# Shaping an antibody interface against PaREP2b

The target is PaREP2b from Thermoproteaceae, possibly a single domain of it: MRPPVKAVWTSRRKTPDGYYVVVLGLYAKEALGVEAKPAGRFYIYKTKSWQEVLRLINKARELGLDVRT

The starting binder is an antibody Fv: VH: QVQLQESGPGLVKPSETLSLTCTVSGSSIDNDLVHWVRQPPGKGLEGLGVILINGYREYNSALMSRVTISKDNSKSQVSLKMSSLTAADTAVYYCARYDIEGSELVWGQGTTVTVSS VL: DIQMTQSPSSLSASLGDRVTISCSASQGVGKGLNWYQQKPDGTVKLLIYYASKLQSGVPSRFSGSGSGTDYTLTISSLQPEDIATYYCQQDYYEDGTFGGGTKLEIK

Predicted structure:
Amino acid sequence: MRPPVKAVWTSRRKTPDGYYVVVLGLYAKEALGVEAKPAGRFYIYKTKSWQEVLRLINKARELGLDVRT
Amino acid sequence: QVQLQESGPGLVKPSETLSLTCTVSGSSIDNDLVHWVRQPPGKGLEGLGVILINGYREYNSALMSRVTISKDNSKSQVSLKMSSLTAADTAVYYCARYDIEGSELVWGQGTTVTVSS
Amino acid sequence: DIQMTQSPSSLSASLGDRVTISCSASQGVGKGLNWYQQKPDGTVKLLIYYASKLQSGVPSRFSGSGSGTDYTLTISSLQPEDIATYYCQQDYYEDGTFGGGTKLEIK
Repeated sequence: MRPPVKAVWTSRRKTPDGYYVVVLGLYAKEALGVEAKPAGRFYIYKTKSWQEVLRLINKARELGLDVRT
Repeated sequence: QVQLQESGPGLVKPSETLSLTCTVSGSSIDNDLVHWVRQPPGKGLEGLGVILINGYREYNSALMSRVTISKDNSKSQVSLKMSSLTAADTAVYYCARYDIEGSELVWGQGTTVTVSS
Repeated sequence: DIQMTQSPSSLSASLGDRVTISCSASQGVGKGLNWYQQKPDGTVKLLIYYASKLQSGVPSRFSGSGSGTDYTLTISSLQPEDIATYYCQQDYYEDGTFGGGTKLEIK
């Protein structure tokens, strides 16, 4: 039985229009409760707030997700 | 307005290394995700791998020993290298890019690679 | 590996028909089930994601349903431009496995 994708990727780099990007596997997206757009086999959450990214990273670690920065 | 163009050799001999390039026009790829997918003749789609933001790469587990994906942000290019080619690697190869600003996944038109002696 | 089985492998239908295509996964995919359309010229686009969510710009005659291991794509009234091969794809597990495809023709 294969495990679900639990990975979360983030970067400090902003998009040109000022967003931070968090890339999520579906399991991680559901566990974090965020609305995200499909991007192939991953989901994209974006926000202008680095503090929101940090909140998600902290919550992801509390939930045992695989956070990659 | 963003367009993807796969390019590569068309014909390659067995045992050689395939090199394909996906060139993005109309936008930068700094924060994009780019997938490589192939389709052998008369068969279905098979994912090869993805390069993510921050440079992280994930590969199809069956092919990971032979596949490398890389990104050159200054040229807006993503490359696929696949070593030790056999006839089974004959396929149409696609890149698919998630455009963060447009919030959508866009597929290239595909490039045909034939592996034959 | 997760196996994705589509049925039928091909079908013919008349314009205006309601068409359904099935996809079965070898283990539950948590509604991480997407549907892609590949036109005869090779162009590919996403139609449905998360089992039932319609991608932006996709006509409302397309719909998806299912949970666990069993999913369907429905076209409520077949149009000429719907000649294509349809693929399901799971995005819950790492390899993002595609189904074998269903070739749809208009008779």

Binder residues are marked HC (heavy chain) or LC (light chain) and numbered sequentially along each chain, without an antibody numbering scheme. Unmarked residues belong to the target. All structures and binding effects here are computed predictions, not experimental findings.

The site centers on a strand surface bearing Trp9, Val21, Val23 and Ile44, together with the loop from Lys37 to Phe42. The heavy chain covers much of this surface and reaches the loop around Arg13. The light chain meets the target's N-terminus and the helix carrying Leu26 and Glu30. Each candidate is made from, and compared with, the best design so far, called the incumbent.

## The Arg13 loop and the center of the site

The first candidate carries HC Asp30→Ile in CDR-H1, where the aspartate lies against Arg13 and forms a salt bridge with it. Given this mutation, the antibody is predicted to bind better, and the candidate becomes the incumbent. The isoleucine keeps the contact without the charge pair. An exposed salt bridge may be worth less here than a nonpolar group against the arginine's hydrocarbon stem.

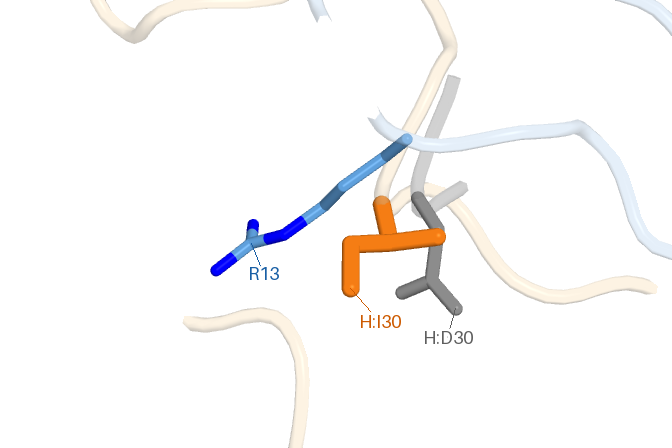
HC Asp30→Ile beside Arg13, with the old side chain gray, the new one orange and target residues blue. The close-ups each come from a single predicted structure, whose polar contacts are dashed; a bond that most other predictions lack is treated as absent in the text.

Next come HC Ser103→Asp in CDR-H3 and LC Asp91→Val in CDR-L3. The serine only grazes Lys37 and Lys46, while LC Asp91 contacts Arg41 and hydrogen-bonds to Tyr43. Taken together, the mutations appear to favor binding in the model, and both are carried forward. HC Asp103 rests against Lys37 and forms a salt bridge with Lys46. LC Val91 keeps only the Arg41 contact, and LC Asn34 gains a hydrogen bond to the Gly40 backbone. The gain could come from the new charge pair, from no longer burying a carboxylate, or from both.

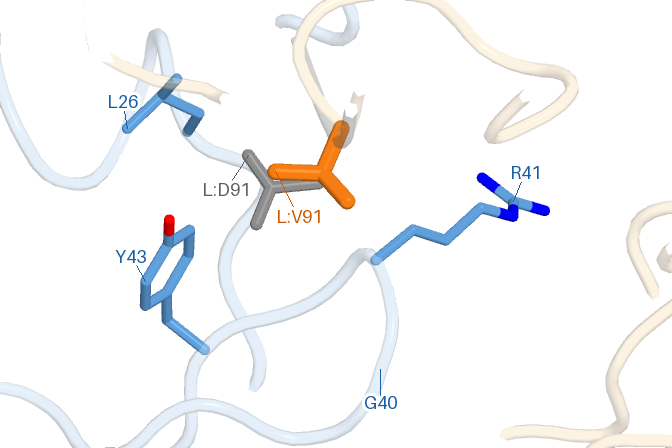
LC Asp91→Val with Leu26, Gly40, Arg41 and Tyr43.

Another candidate combines HC Leu33→Gln, HC Tyr56→Trp and LC Tyr50→Val. The leucine sits on Val23 and Phe42, HC Tyr56 on Trp9 and Arg68, and LC Tyr50 touches Leu26 and hydrogen-bonds to Glu30. The model indicates greatly impaired binding. The glutamine bonds to the Ala39 backbone but leaves Val23, the tryptophan keeps both partners, and the valine loses Glu30. A polar group on a hydrophobic patch and a missing hydrogen bond are both plausible costs.

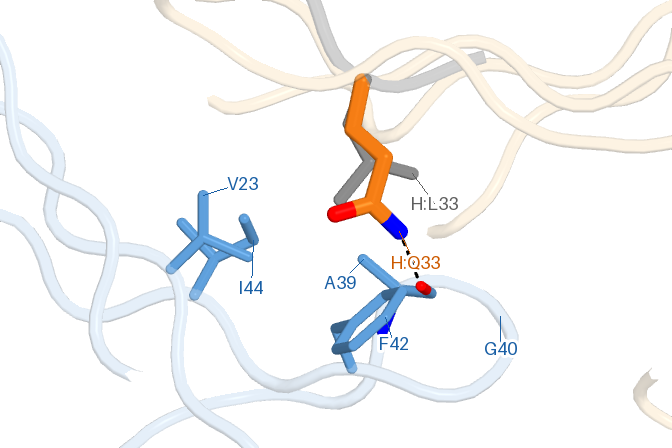
HC Leu33→Gln with Val23, Ala39, Gly40, Phe42 and Ile44.

## The helix and the Ala39 loop

HC Ile30→Val shortens the side chain on Arg13, while LC Tyr50→Lys replaces the CDR-L2 ring facing Leu26 and Glu30. In silico, the pair should lower affinity sharply. The valine still reaches Arg13. The lysine forms a salt bridge with Glu30, but gives up Leu26 and approaches the like-charged Lys29, making it the likelier culprit.

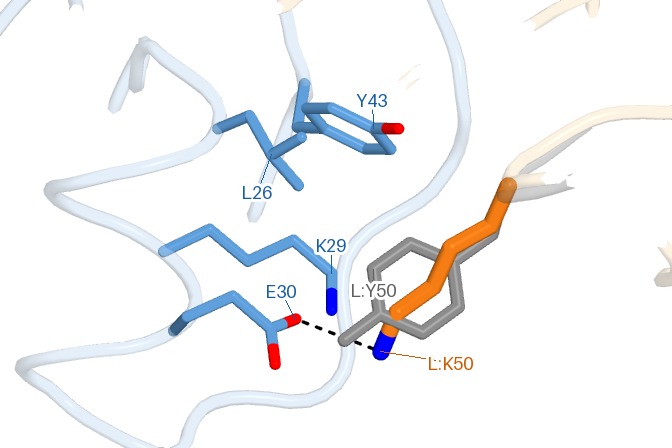
LC Tyr50→Lys with Leu26, Lys29, Glu30 and Tyr43.

HC Tyr98→Met alters the CDR-H3 residue resting on Ala39 and Ile44. With it come HC Asp103→Glu, at the Lys46 salt bridge, and LC Lys31→Tyr, at a residue that skims Leu26 and Glu30. With these mutations, the antibody is expected to bind far worse. Yet the methionine keeps both partners, the glutamate keeps the salt bridge, and LC Tyr31 remains peripheral. The contacts offer no clear explanation.

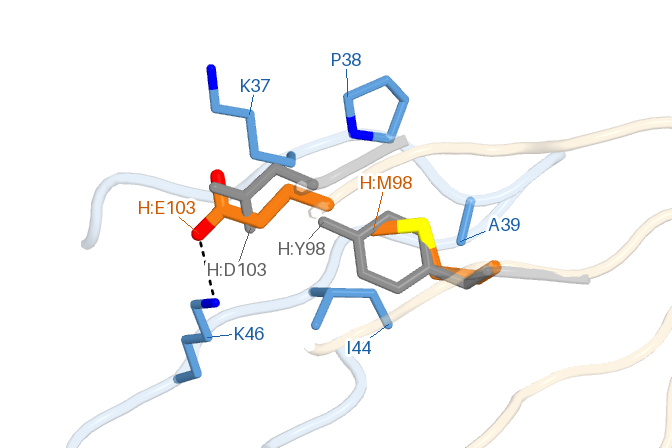
HC Tyr98→Met and HC Asp103→Glu with Lys37, Pro38, Ala39, Ile44 and Lys46.

## The N-terminus, the strands and their neighbors

LC Asp95→Asn removes the charge from a CDR-L3 residue that pairs with Arg2. Taken on its own, it appears to be binding-neutral in the model, so the incumbent stays. The asparagine only brushes Arg2 and Arg41, suggesting that this peripheral salt bridge contributes little.

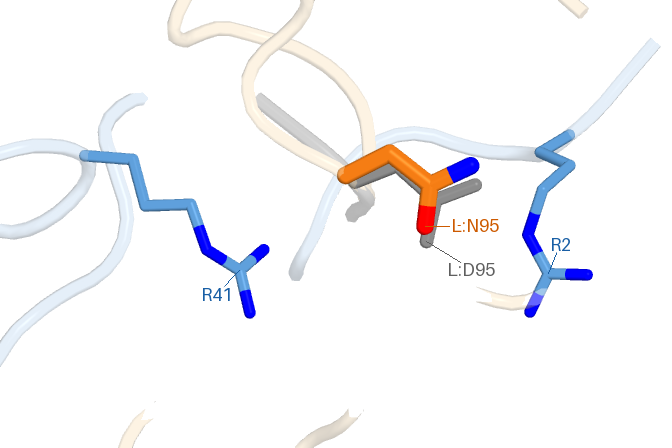
LC Asp95→Asn with Arg2 and Arg41.

The following candidate has HC Ile30→Trp, LC Tyr50→Gly and LC Gln89→Gly. The old residues contact Arg13, contact Leu26 and Glu30, and graze Gly40 and Arg41, respectively. Predicted binding is severely impaired. The tryptophan spreads along the loop from Arg13 to Pro16, but neither glycine holds a steady contact. The pose shifts, and HC His35 loses its hydrogen bond to the Ala39 backbone. The added bulk, the missing side chains or both may unseat the antibody.

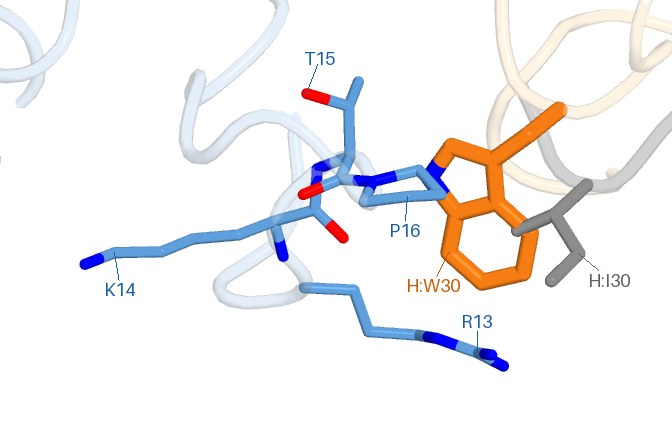
HC Ile30→Trp with Arg13, Lys14, Thr15 and Pro16, the incumbent superimposed on the candidate's pose.

HC Asn31→Asp changes a residue hydrogen-bonded to the Arg13 backbone, and HC Ile53→Leu changes one in CDR-H2 that covers Trp9, Thr10, Val21 and Val23. In silico, these should leave affinity about the same, and neither is kept. The aspartate loses the hydrogen bond, while the leucine preserves the isoleucine's contacts. This patch seems to accept either branched shape.

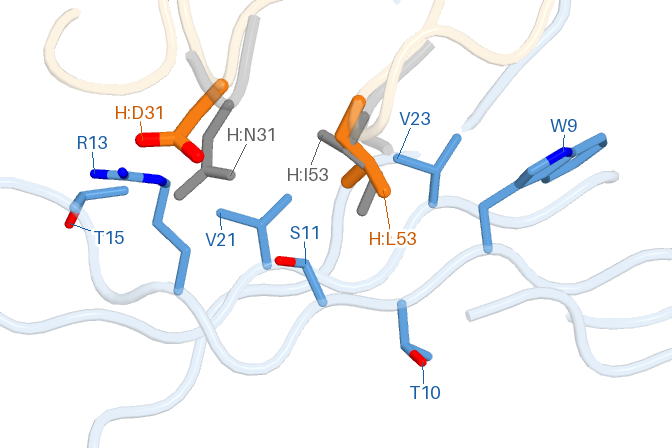
HC Ile53→Leu and HC Asn31→Asp with Trp9, Thr10, Ser11, Arg13, Thr15, Val21 and Val23.

HC Tyr56→Asn removes the ring lying on Trp9 and Arg68, and LC Asp95→Asn again neutralizes a partner of Arg2. Given both, the antibody is predicted to bind no differently, and the incumbent remains. HC Asn56 keeps Trp9 but loses Arg68, and the LC Asn95 side chain forms no salt bridge. An aromatic ring therefore seems dispensable at HC position 56.

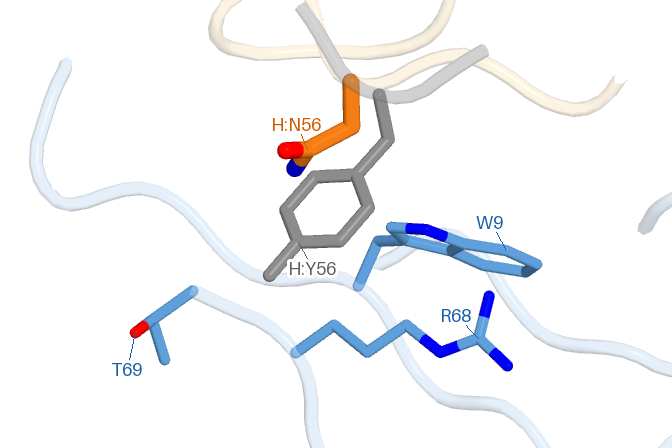
HC Tyr56→Asn with Trp9, Arg68 and Thr69.

## The central surface and its borders

Three central positions change in HC Leu33→Tyr, HC Tyr98→Gln and LC Val91→Phe. The old residues meet Val23 and Phe42, Ala39 and Ile44, and Arg41, respectively. Together, the mutations are predicted to disfavor binding strongly. The model cannot place this candidate reliably, so its contacts are unknown. Crowding by two new rings and the loss of an existing one are possible causes.

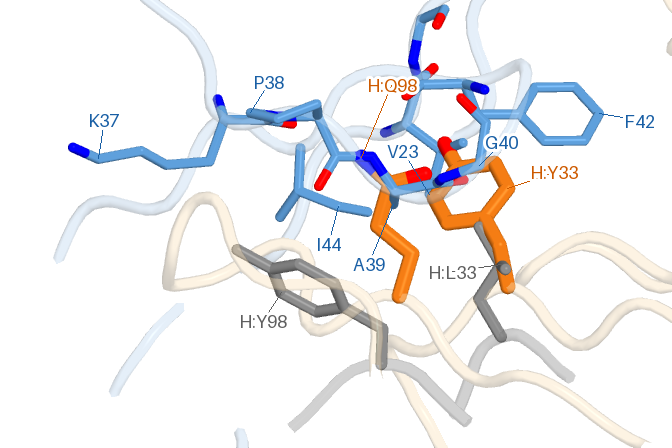
HC Leu33→Tyr and HC Tyr98→Gln laid onto the incumbent's pose, near Val23, Ala39, Phe42 and Ile44.

The next mutations are HC Asn54→Glu, HC Ile100→Val and LC Gln55→Met. The asparagine hydrogen-bonds to Ser11 and the Thr10 backbone. The isoleucine touches Thr15 and Val21 and bonds through its backbone to Lys46, while the glutamine barely reaches Pro38. The model indicates improved binding, making this the new incumbent. HC Glu54 keeps the Ser11 bond, HC Val100 leaves Thr15 and Val21 to lie against Lys46, and LC Met55 settles on Pro38. Nonpolar contact with the proline may help, as may an acid near a basic loop, but their effects cannot be separated.

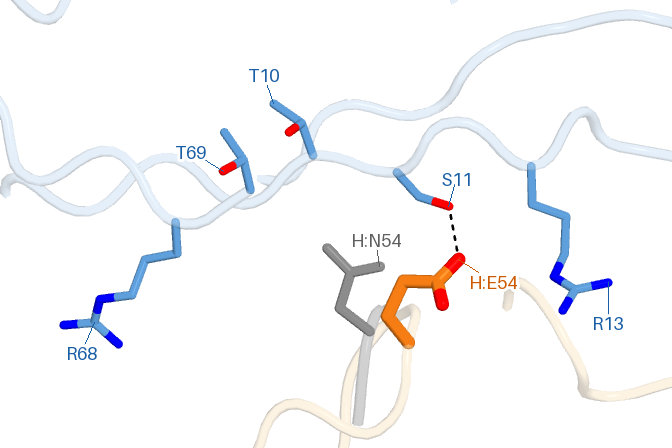
HC Asn54→Glu with Thr10, Ser11, Arg13, Arg68 and Thr69.

Three tyrosines change in HC Tyr98→Trp, LC Tyr50→His and LC Tyr93→Pro. The first rests on Ala39 and Ile44, the second meets Leu26 and Glu30, and the third lies along Arg2, Pro3 and Pro4. In silico, affinity should fall steeply. The tryptophan adds Lys37 and Pro38 to its contacts, but the histidine hardly reaches the helix and the proline loses its hold on the N-terminus. Those losses may dominate, although the larger ring could also fit poorly.

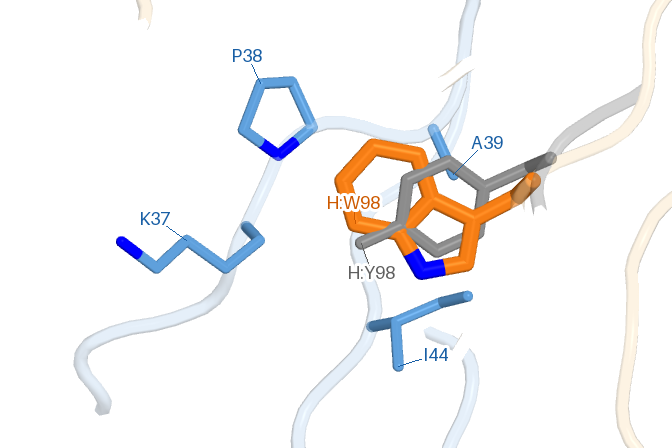
HC Tyr98→Trp with Lys37, Pro38, Ala39 and Ile44.

## The rim and the adjoining loops

HC Asn31→Asp now appears alone, at a residue that in this incumbent touches Thr15. With it, the antibody is expected to bind about as well as before, and the mutation is not adopted. The aspartate keeps Thr15 and adds a salt bridge with Arg13. As at HC position 30, pairing with this arginine seems to offer little, perhaps because water competes for both charges.

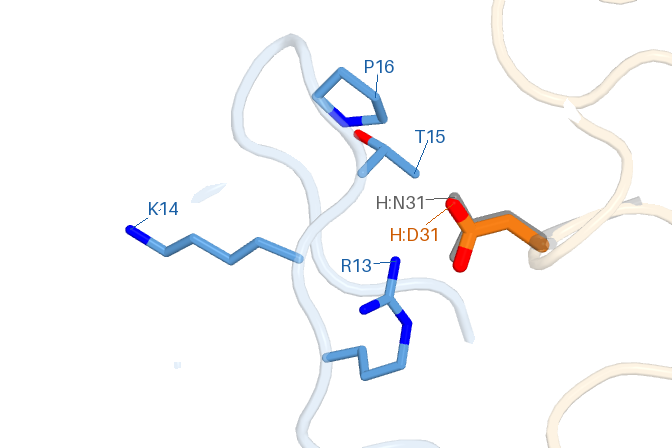
HC Asn31→Asp with Arg13, Lys14, Thr15 and Pro16.

HC Glu54→Tyr replaces a hydrogen-bond partner of Ser11, and LC Tyr92→Arg replaces a ring set against Pro4, Leu26 and Tyr27. Taken together, they appear to disfavor binding in the model. HC Tyr54 touches Thr10, Ser11 and Arg13 without that hydrogen bond. LC Arg92 retains Leu26 and a backbone bond to Val5, but loses Pro4 and Tyr27. Either change could be responsible, and a flexible, charged chain is probably a poor substitute for a ring among nonpolar neighbors.

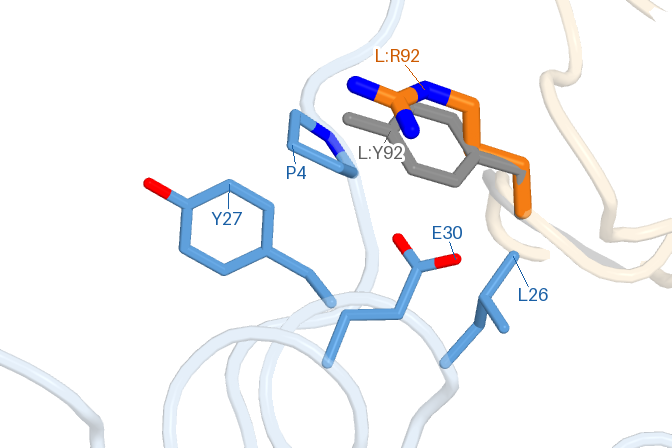
LC Tyr92→Arg with Pro4, Leu26, Tyr27 and Glu30.

Another candidate carries HC Ile30→Lys, HC Leu33→Phe and HC Tyr98→Val. The isoleucine touches Arg13, the leucine Val23, Phe42 and Ile44, and the tyrosine Ala39 and Ile44. The model indicates much weaker binding. The lysine brings positive charge close to Arg13, and the valine falls short of Ile44. The phenylalanine adds Ala39, but HC Ile53 loses Thr10 and Val23. Repulsion and disturbed central packing may both contribute.

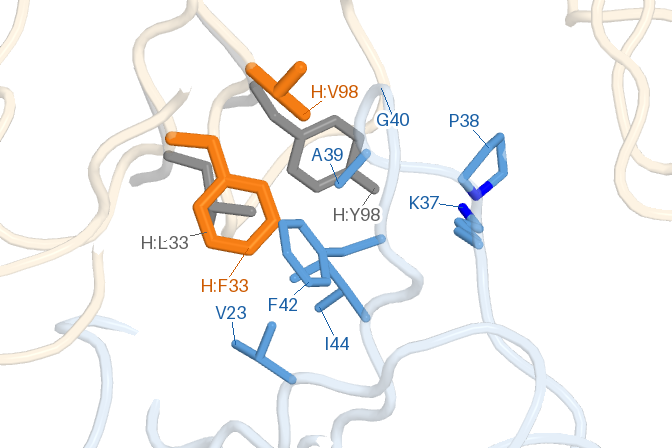
HC Leu33→Phe and HC Tyr98→Val with Val23, Ala39, Phe42, Ile44 and neighboring residues.

HC Ile30→Val, at Arg13, is now joined by HC Glu101→Leu and LC Gln27→Pro. The glutamate touches Pro16 and bonds to the backbone of the like-charged Asp17, while the glutamine skims Met1. In silico, the set should not appreciably alter affinity, so the incumbent stands. The valine keeps Arg13, the proline contacts Met1, and the leucine sheds both the repulsion and the hydrogen bond, which may cancel. Tolerance of HC Val30 here strengthens the earlier suspicion of LC Lys50.

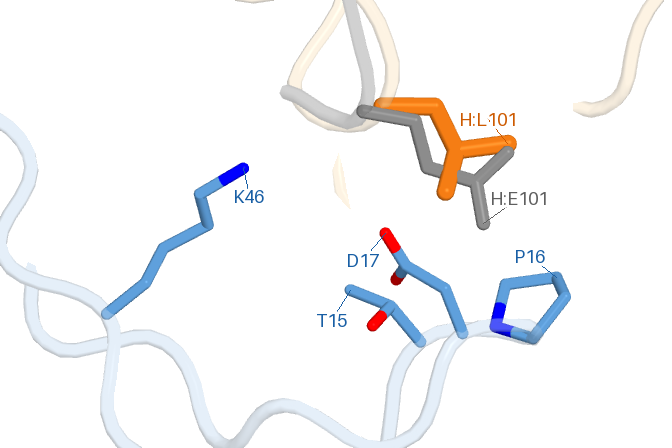
HC Glu101→Leu with Thr15, Pro16, Asp17 and Lys46.

## Within CDR-L1 and CDR-H3

LC Leu33→Ile changes a CDR-L1 residue with no lasting target contact. Given this mutation, the antibody is predicted to bind much as before, and the change is not kept. The isoleucine also stays clear of the target, as expected for a conservative exchange away from the interface.

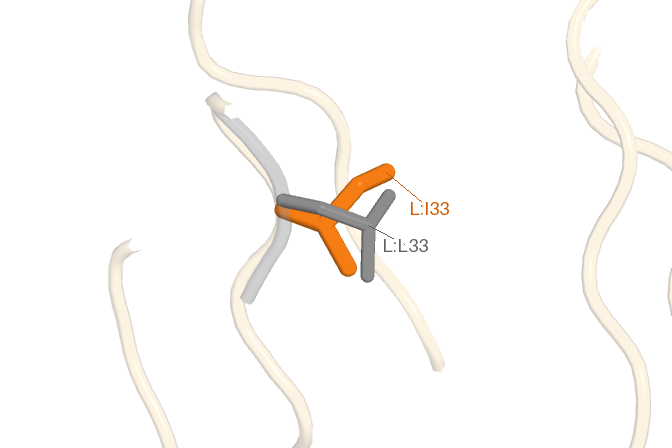
LC Leu33→Ile, with no target residue close enough to be drawn.

HC Tyr98→Gln replaces the ring on Ala39 and Ile44, this time with no accompanying change. Taken on its own, it appears to disfavor binding strongly in the model. The glutamine reaches only Ala39. HC Leu33 also loses Ile44, and HC His35 loses its bond to the Ala39 backbone. The tyrosine thus seems both to cover nonpolar surface and to support neighboring contacts.

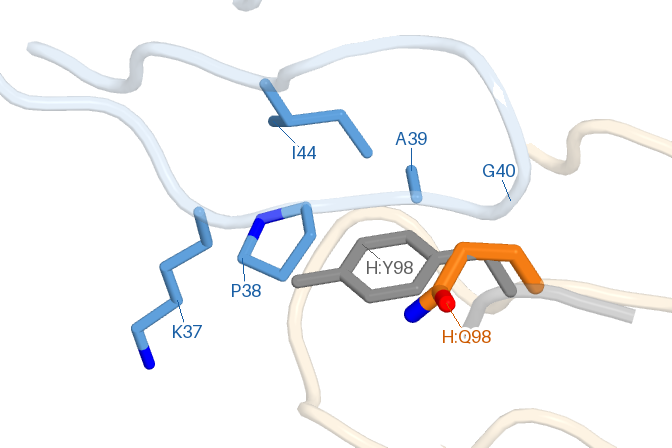
HC Tyr98→Gln with Lys37, Pro38, Ala39, Gly40 and Ile44.

## What the target asks of a binder

The best design carries HC Asp30→Ile, HC Asn54→Glu, HC Ile100→Val, HC Ser103→Asp, LC Gln55→Met and LC Asp91→Val. Its interface is modelled with confidence, and it is predicted to bind far better than the starting antibody.

Its sequence is: VH: QVQLQESGPGLVKPSETLSLTCTVSGSSIINDLVHWVRQPPGKGLEGLGVILIEGYREYNSALMSRVTISKDNSKSQVSLKMSSLTAADTAVYYCARYDVEGDELVWGQGTTVTVSS VL: DIQMTQSPSSLSASLGDRVTISCSASQGVGKGLNWYQQKPDGTVKLLIYYASKLMSGVPSRFSGSGSGTDYTLTISSLQPEDIATYYCQQVYYEDGTFGGGTKLEIK

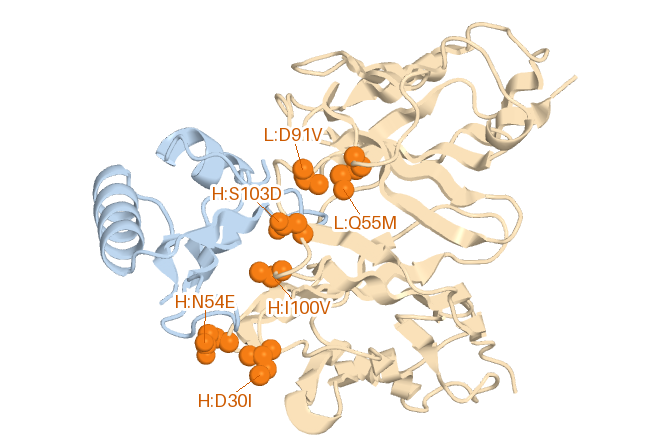
The final complex, with the target pale blue, the binder pale orange and side chains that differ from the start as orange spheres.

The predictions favor a closely fitted, largely nonpolar center. HC Tyr98 on Ala39 and Ile44 has the clearest support: every candidate replacing it fares far worse, though only glutamine is tested alone. LC Tyr50 seems suited to the helix because it offers both a ring for Leu26 and a hydroxyl for Glu30, and HC Leu33 seems the appropriate size for Val23, Phe42 and Ile44. Both are replaced only alongside other mutations, so that evidence is weaker. The same caution applies to keeping the rings of LC Tyr92 and LC Tyr93 against the N-terminus.

Around this center, the predictions favor a branched nonpolar side chain at HC position 30 against Arg13, and accept isoleucine or leucine at HC position 53. As groups, they favor HC Asp103 near Lys37 and Lys46 with LC Val91 at Arg41, and HC Glu54 at Ser11 with HC Val100 at Lys46 and LC Met55 on Pro38. HC positions 31, 56 and 101 and LC position 95 appear more forgiving.

The predictions argue against trading central hydrophobic contacts for polar ones, enlarging side chains merely to touch more surface, and placing positive charge beside Arg13 or Lys29. They show little reward for salt bridges to Arg13 or from LC position 95 to Arg2, and favor preserving the central packing first.